Mutational analysis of a minibinder against a putative quinol monooxygenase

The target is a putative quinol monooxygenase from Aquipuribacter.

Target sequence: MTDPSTAPAGPSQSVVLVVEFTARPDTVDELRERLLELTRLTRSEDGCLRYDLHTDAHDPLRLVFVEEWATAEAHAAHDRTPWVGSFREHRARLLAEDGLRRLDLARLEP

Starting binder sequence: MESNRERAQRRVEEFRRAIDRILRRLDDGEFDEERVEIMLNMMRDWLEFTLPPLFDDEEERERFIEEAVRRARRYLRRELRRARRRRRRR

Computed backbone of the complex, before any changes:
């Protein structure tokens, strides 16, 4: 669930990202249903190590994926699936203004 | 030169290939009727999104979509029955 312009570095590294959606009050139930369905298919995709949907405990309109992909190529293949494409076509209708944020995470080591 | 009908069929095949990649990875116990319905709902949504430029007639487009979804349902139910048989033998 991603913006292709921010794809992570090379295919030999795992990809960890957080994707935040803020729904409108009148769309949050539909957004949640669509994202749960997306979760069920996405967890079966090659290279998907984590694809977990959360709600923000303090803001029920905010839904958050925590994702991990074995490689950048696995994440890119996910991004090209028909079901991600279909979700994108609904996304503008379902989200509040500026309701999409993406964090591409780089692990810090002690 | 590829016709619009050939392009429409390619959209169906694109979805089918994406589903097949999922099916190859699913354990037999993970494949169930809920997954079949999710796949079919997403197929319908995908086709309703991608096919309008390829059809002048909305009724013809909807007939094409219905037939594509019907064929996919038969395929997925056959795969579900195969998965259930493998589980019982194991």
């Amino acid at each position: 669930m991603t913006d292709p312009s921010t794809a992570p570095a090379g295919p030999s590294q795992s990809v960890v990202l957080v994707v935040e959606f803020t729904a409108r009050p009148d769309t949050v139930d539909e957004l949640r249903e669509r994202l749960l369905e997306l979760t069920r298919l996405t967890r079966s995709e090659d290279g998907c190590l984590r694809y977990d949907l959360h709600t923000d405990a303090h803001d029920p309109l905010r839904l958050v994926f925590v994702e991990e992909w074995a490689t950048a190529e696995a994440h890119a293949a996910h991004d090209r699936t028909p079901w991600v494409g279909s979700f994108r076509e609904h996304r503008a209708r379902l989200l509040a203004e500026d309701g999409l944020r993406r964090l591409d995470l780089a692990r810090l080591e002690p | 030169m590829e016709s619009n009908r050939e392009r429409a069929q390619r959209r169906v095949e694109e979805f089918r290939r994406a589903i097949d990649r999922i099916l190859r990875r699913l354990d037999d116990g993970e494949f169930d009727e809920e997954r079949v319905e999710i796949m079919l709902n997403m197929m319908r949504d995908w086709l309703e999104f991608t096919l309008p430029p390829l059809f002048d007639d909305e009724e013809e487009r909807e007939r094409f979509i219905e037939e594509a979804v019907r064929r996919a349902r038969r395929y997925l139910r056959r795969e579900l029955r195969r998965a259930r048989r493998r589980r019982r033998r194991r």

All structures and outcomes described here are predictions from a structural model, and none has been verified by measurement.

Mutant 1 is Met42Gln/Phe49Ile, in the binder's second helix. Met42 rests against target Glu37, Leu38, Leu41 and Trp83, and Phe49 against target Glu89. The mutant scores far below the starting design, which remains the reference. The binder docks differently, with Gln42 on target Pro82 and Trp83 and Ile49 on target Arg40 and Leu41. Reduced hydrophobic packing may leave the original orientation poorly anchored.

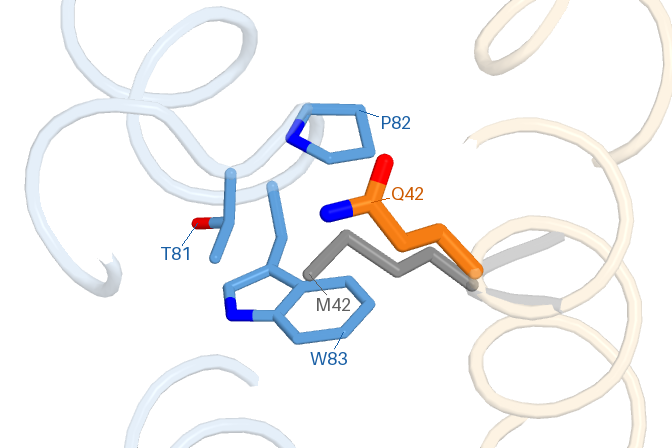
Met42Gln near target Thr81, Pro82 and Trp83, with the earlier binder superimposed on the new pose (old side chain gray, new orange, target residues blue). Only one of the repeated predictions is pictured each time, with dashes for its possible hydrogen bonds; only those that persist from model to model count as bonds in the text.

Mutant 2, Ile22Met/Arg25Lys, alters the first helix. Ile22 contacts target Ser44, Glu45 and Trp83, while Arg25 hydrogen-bonds to the target's Ser44 backbone and forms a salt bridge with its Asp46. By the model, this mutant is far less likely to bind. No reliable docking emerges, suggesting that isoleucine's branched shape, arginine's guanidinium group or both matter.

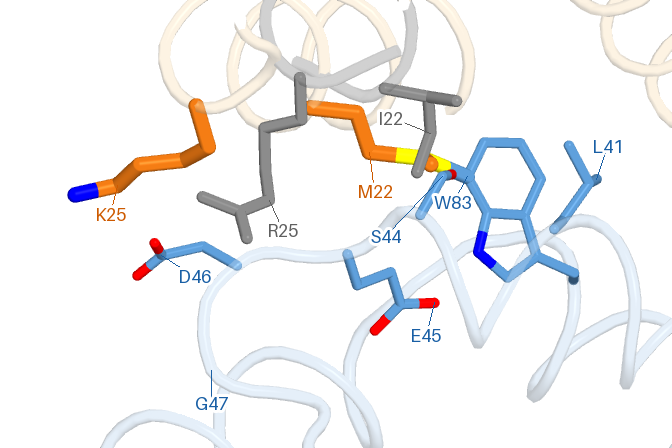
Ile22Met/Arg25Lys with target Ser44, Glu45, Asp46 and Trp83.

Mutant 3, Met42Arg/Asp45Leu, replaces the methionine facing target Leu41 and Trp83 and an aspartate hydrogen-bonded to target His90. It greatly underperforms the reference in silico and cannot be placed with confidence. A charge in a hydrophobic patch and the loss of a polar contact could each contribute.

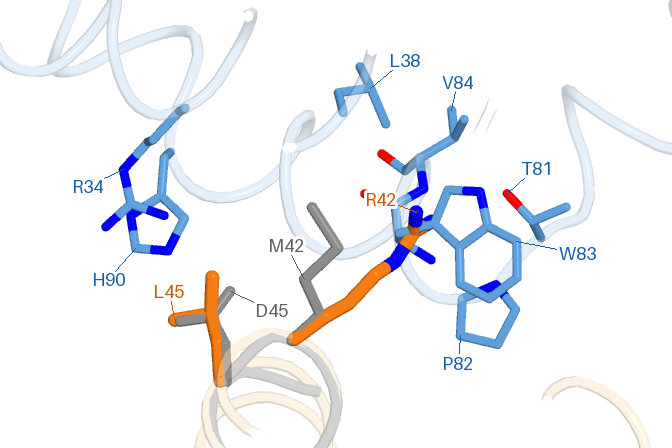
Met42Arg/Asp45Leu superimposed on the earlier pose, near target Arg34, Leu38, Trp83 and His90.

Mutant 4 is Arg35Met/Glu66Asp. Arg35, in the second helix, only grazes target Arg40 and Ser44, and Glu66, in the third, has no persistent target contact. The pair is predicted to stabilize the complex greatly, and this mutant becomes the reference. Met35 packs against target Arg40, which gains a backbone hydrogen bond from binder Glu30 and a salt bridge with binder Asp32, while losing its packing with binder Glu34. Relief of repulsion between the arginines is a plausible cause, although neither mutation is tested alone.

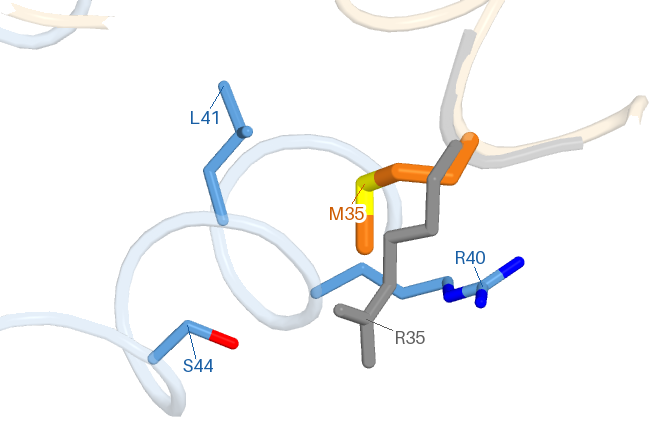
Arg35Met with target Arg40, Leu41 and Ser44.

Mutant 5, Phe15Tyr/Ala18Tyr, changes first-helix residues that both lie against target Pro82 and Trp83. It scores about level with the reference and is not retained. Tyr15 touches target Pro82, and Tyr18 covers target Thr81, Pro82 and Trp83. This edge apparently has room for larger side chains without rewarding them.

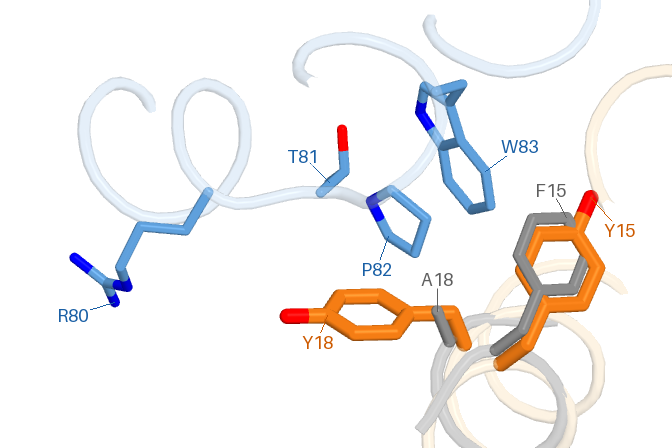
Phe15Tyr/Ala18Tyr with target Thr81, Pro82 and Trp83.

Mutant 6 is Arg25Asn/Asp45Gly. Arg25 spans target Ser44 to Asp46, and in the current reference binder Asp45 forms a salt bridge with target Arg34 and hydrogen bonds with target Ser86 and His90. The mutant scores below the reference. Asn25 hydrogen-bonds to target Ser44 and Asp46 but cannot form a salt bridge, Gly45 scarcely reaches target Ser86, and binder Phe49 leaves target His90. Lost charge pairing is a likely cause, and glycine may also weaken the helix.

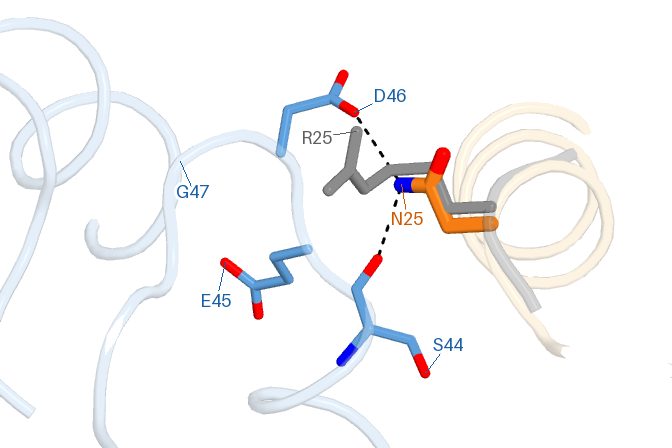
Arg25Asn with target Ser44, Glu45 and Asp46.

Mutant 7, Met35Tyr/Asp45Ser, replaces the methionine on target Arg40 and the aspartate paired with target Arg34. It is predicted to destabilize the complex severely. Tyr35 packs against target Arg40 and Leu41 and hydrogen-bonds to the target's Ser44 and Arg40 backbone. Ser45 keeps the bonds to target Ser86 and His90, but the salt bridge disappears, as does binder Phe49's contact with His90. These losses may outweigh the gains, and the bulky tyrosine may carry its own cost.

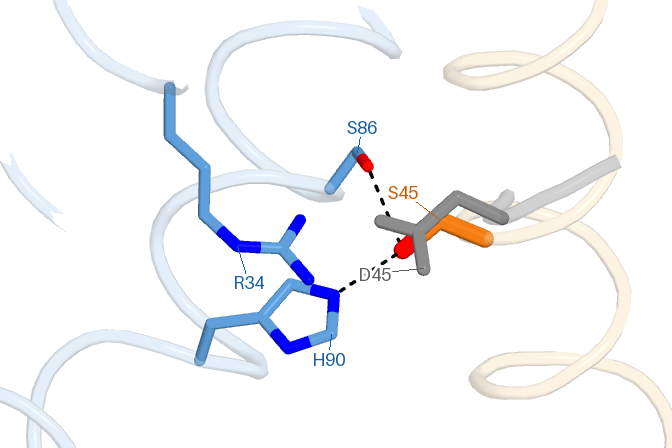
Asp45Ser with target Arg34, Ser86 and His90.

In mutant 8, Met35Glu/Phe49Thr, the original methionine touches target Arg40 and the phenylalanine touches target Glu89 and His90. Predicted binding is essentially unchanged, and the reference stands. Glu35 forms a salt bridge with target Arg40, and Thr49 still meets target Glu89. Binder Glu30 and Asp32 release Arg40, while binder Glu34 packs against it and binder Asn41 hydrogen-bonds to target Glu37. Gains and losses seem to cancel.

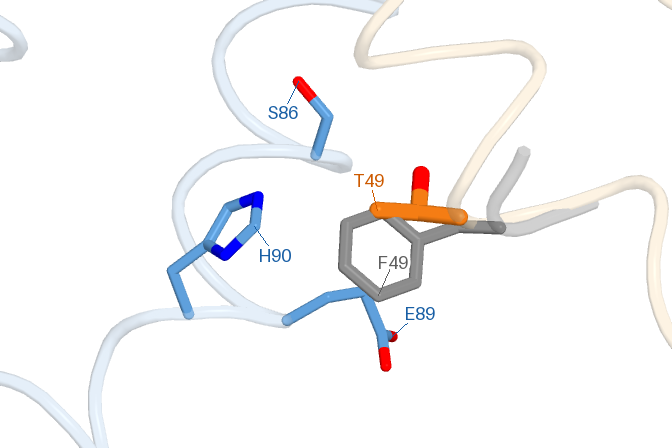
Phe49Thr with target Ser86, Glu89 and His90.

Mutant 9, Phe15Tyr/Asp45Ser, changes the ring on target Pro82 and Trp83 and the carboxylate facing target Arg34, Ser86 and His90. It underperforms the reference in silico. Tyr15 preserves the packing and Ser45 the hydrogen bonds. Since Tyr15 is tolerated in mutant 5, the missing salt bridge to target Arg34 is the likelier explanation.

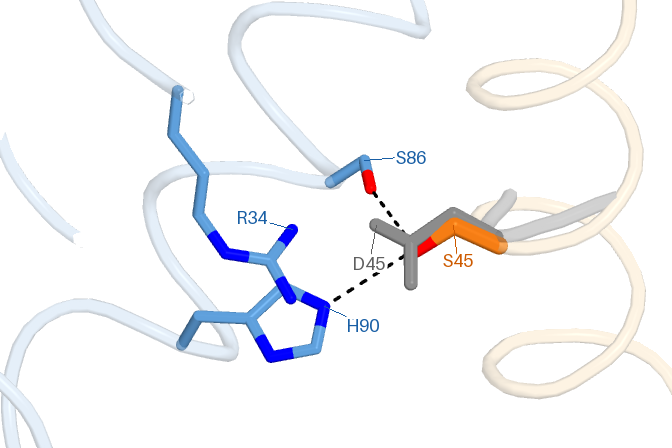
Asp45Ser beside target Arg34, Ser86 and His90.

Mutant 10 is Phe15Gly/Leu26Asp. Phe15 lies on target Pro82 and Trp83, while Leu26, in a binder loop, just brushes target Ser44. The mutant is much less likely to bind, by the model. Neither new residue holds a target contact, and the first helix rearranges its interactions. Binder Arg25 trades the backbone of target Ser44 for that of Arg43, binder Arg24 pairs with target Asp46, and binder Ile19 meets target Trp83. These contacts apparently cannot offset the loss of the hydrophobic side chains.

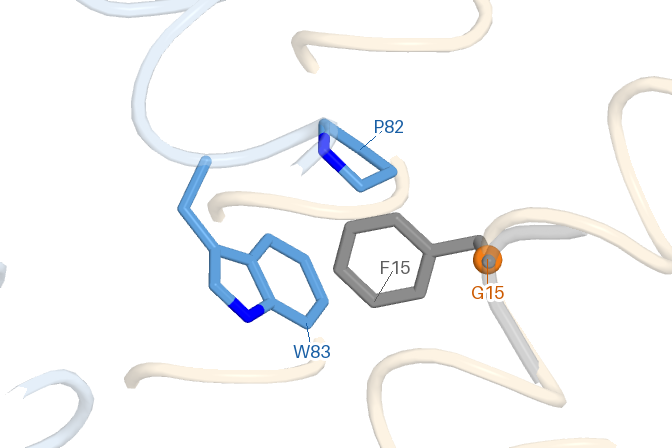
Phe15Gly with target Pro82 and Trp83.

Mutant 11 applies Met42Gln/Phe49Ile to the current reference, where Met42 contacts target Glu37, Leu41 and Trp83, and Phe49 contacts target Glu89 and His90. It scores above the reference and replaces it. Gln42 stays against target Leu41 and Trp83 and hydrogen-bonds to target Glu37, as does binder Asn41, while Ile49 sits on target Ser86 and Glu89. The contrast with mutant 1 shows a dependence on Arg35Met/Glu66Asp. The contacts around target Arg40 may hold the binder where the glutamine amide can find a partner.

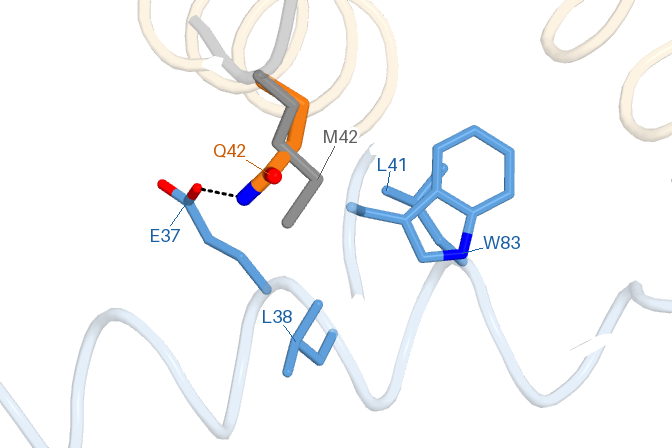
Met42Gln with target Glu37, Leu38, Leu41 and Trp83.

Mutant 12, Leu26Met/Met39Arg, alters residues that now rest on target Ser44 and Leu41, respectively. It scores far below the new reference. The binder adopts another orientation, with Met26 making no lasting contact and Arg39 only skimming target Pro82. The hydrophobic surface at target Leu41 probably accommodates a charge poorly, though the loop mutation may contribute.

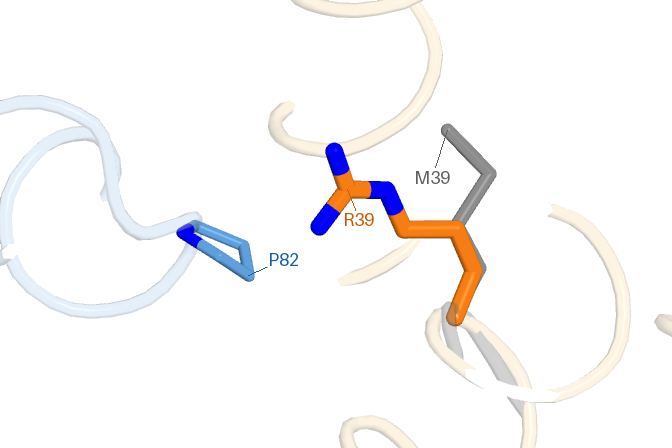
Met39Arg near target Pro82, with the earlier binder superimposed on the new pose.

Mutant 13 is Glu34Asp/Trp46Phe, in the second helix. Glu34 forms a salt bridge with target Arg40, and Trp46 leans on target Pro82. The mutant performs comparably in silico and is not carried forward. The shorter Asp34 hardly reaches Arg40, while Phe46 keeps the proline contact. This salt bridge seems dispensable, perhaps because binder Asp32 also pairs with Arg40.

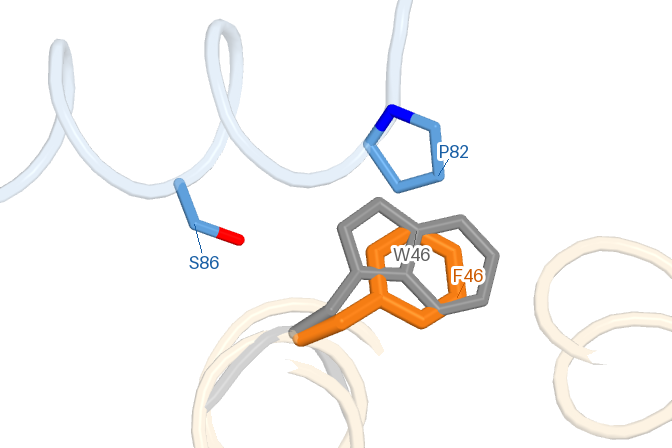
Trp46Phe with target Pro82 and Ser86.

Mutant 14 is Ile38Asn/Ile49Tyr. Binder Ile38 fits against target Glu37, Arg40 and Leu41, and Ile49 against target Ser86 and Glu89. The pair is predicted to destabilize the complex greatly. Asn38 retains only Glu37. Tyr49 touches target Gly85 and hydrogen-bonds to Glu89, and the backbone of binder Trp46 bonds to target Ser86. Because position 49 accepts varied side chains elsewhere, lost hydrophobic packing at 38 is the more probable cause.

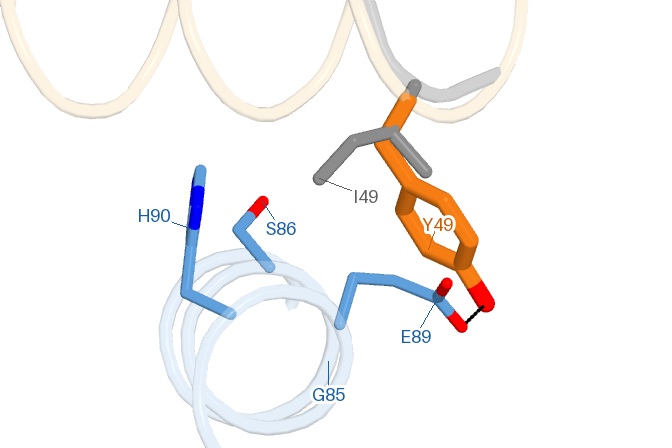
Ile49Tyr with target Gly85, Ser86 and Glu89.

Mutant 15, Glu30Lys/Ile49Thr, changes a loop residue whose backbone bonds to target Arg40 and the isoleucine on target Ser86 and Glu89. By the model it is about as likely to bind as the reference, which is kept. Lys30 makes only marginal contact with Arg40, and Thr49 stays on Glu89. New contacts from binder Ile19 to target Trp83 and from binder Asp45 to target Ser86 may compensate.

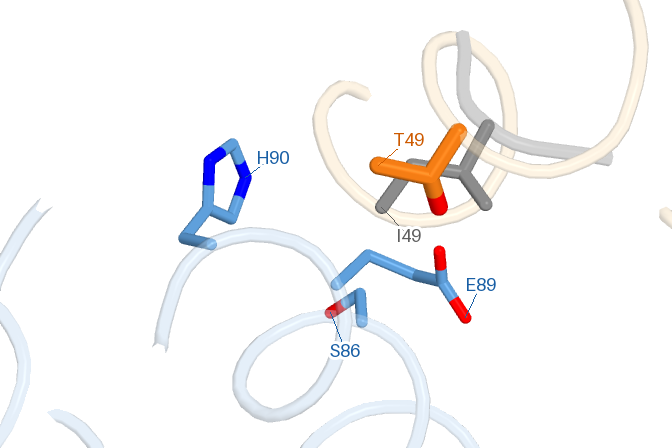
Ile49Thr with target Ser86, Glu89 and His90.

Mutant 16, Arg25Lys/Ile38Phe, replaces the arginine bonded to target Ser44 and Asp46 and the isoleucine on target Glu37, Arg40 and Leu41. It scores below the reference. Lys25 touches Asp46 but lacks the salt bridge and backbone hydrogen bond, and Phe38 misses Leu41. Preserving charge and hydrophobicity appears insufficient when side-chain shapes change.

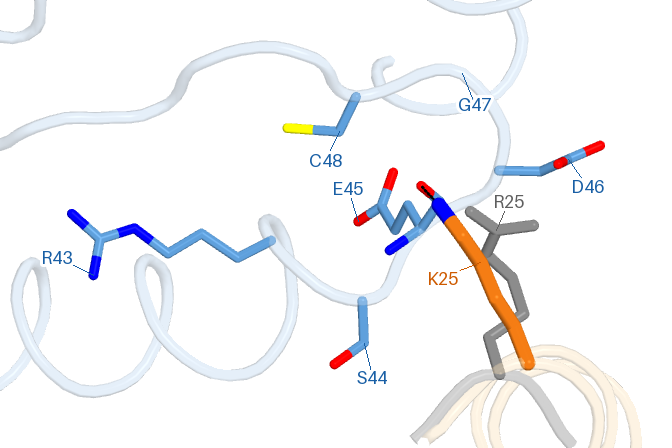
Arg25Lys with target Ser44, Glu45 and Asp46.

Mutant 17 is Asp45Ser/Trp46Phe. Binder Asp45 engages target Arg34 and His90, and Trp46 contacts target Pro82. The mutant underperforms the reference in silico. Ser45 bonds only to target Ser86, while Phe46 remains on Pro82. As Phe46 is tolerated in mutant 13, the lost carboxylate is probably responsible.

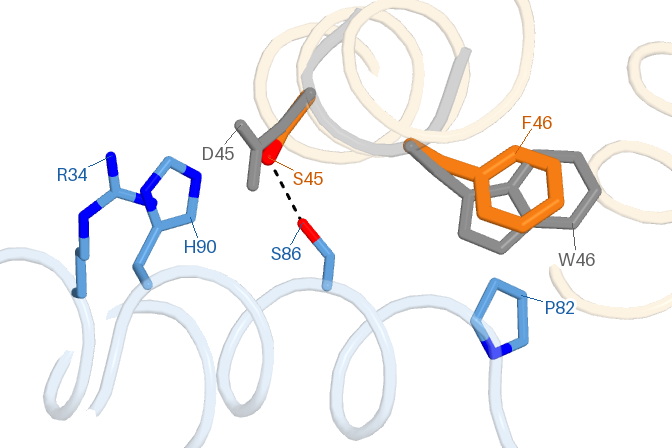
Asp45Ser/Trp46Phe with target Arg34, Pro82, Ser86 and His90.

The best design overall is mutant 11, which carries Arg35Met/Met42Gln/Phe49Ile/Glu66Asp. It scores far above the starting design, and its interface is predicted with confidence.

Final binder sequence: MESNRERAQRRVEEFRRAIDRILRRLDDGEFDEEMVEIMLNQMRDWLEITLPPLFDDEEERERFIDEAVRRARRYLRRELRRARRRRRRR

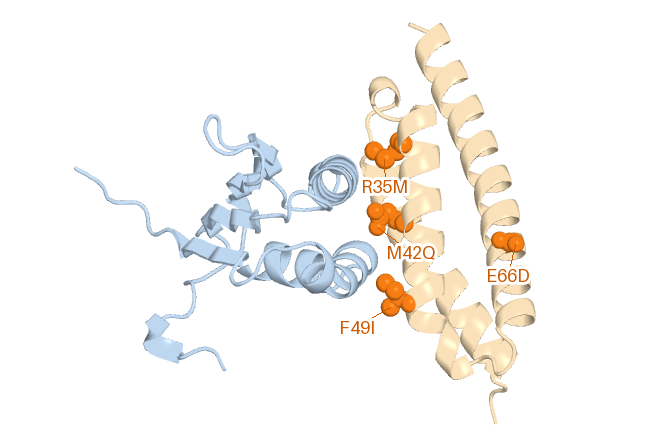
The final complex, with the target pale blue, the binder pale orange and the side chains that differ from the start as orange spheres.

The predictions favor a binder whose first two helices present a hydrophobic center flanked by charge pairs. Binder Ile38 and Met39 cover target Leu41, while binder Phe15, Ala18, Ile22 and Trp46 surround target Pro82 and Trp83, with other aromatic rings tolerated at 15 and 46. On the flanks, the model prefers arginine at binder position 25 for target Ser44 and Asp46, and aspartate at 45 for target Arg34 and His90. Target Arg40 appears best met by methionine or glutamate at binder position 35, with acidic residues nearby. Gln42, bonding to target Glu37, is favored together with Ile49, but only once Arg35Met/Glu66Asp is present. Binder positions 30, 34 and 49 allow some variation.

Because the mutations come in pairs, individual liabilities are inferred. The predictions argue against arginine at binder positions 35, 39 or 42, glycine at 15, a polar or bulkier replacement for Ile38, and any substitution that gives up the salt bridges of Arg25 or Asp45, even if hydrogen bonds survive.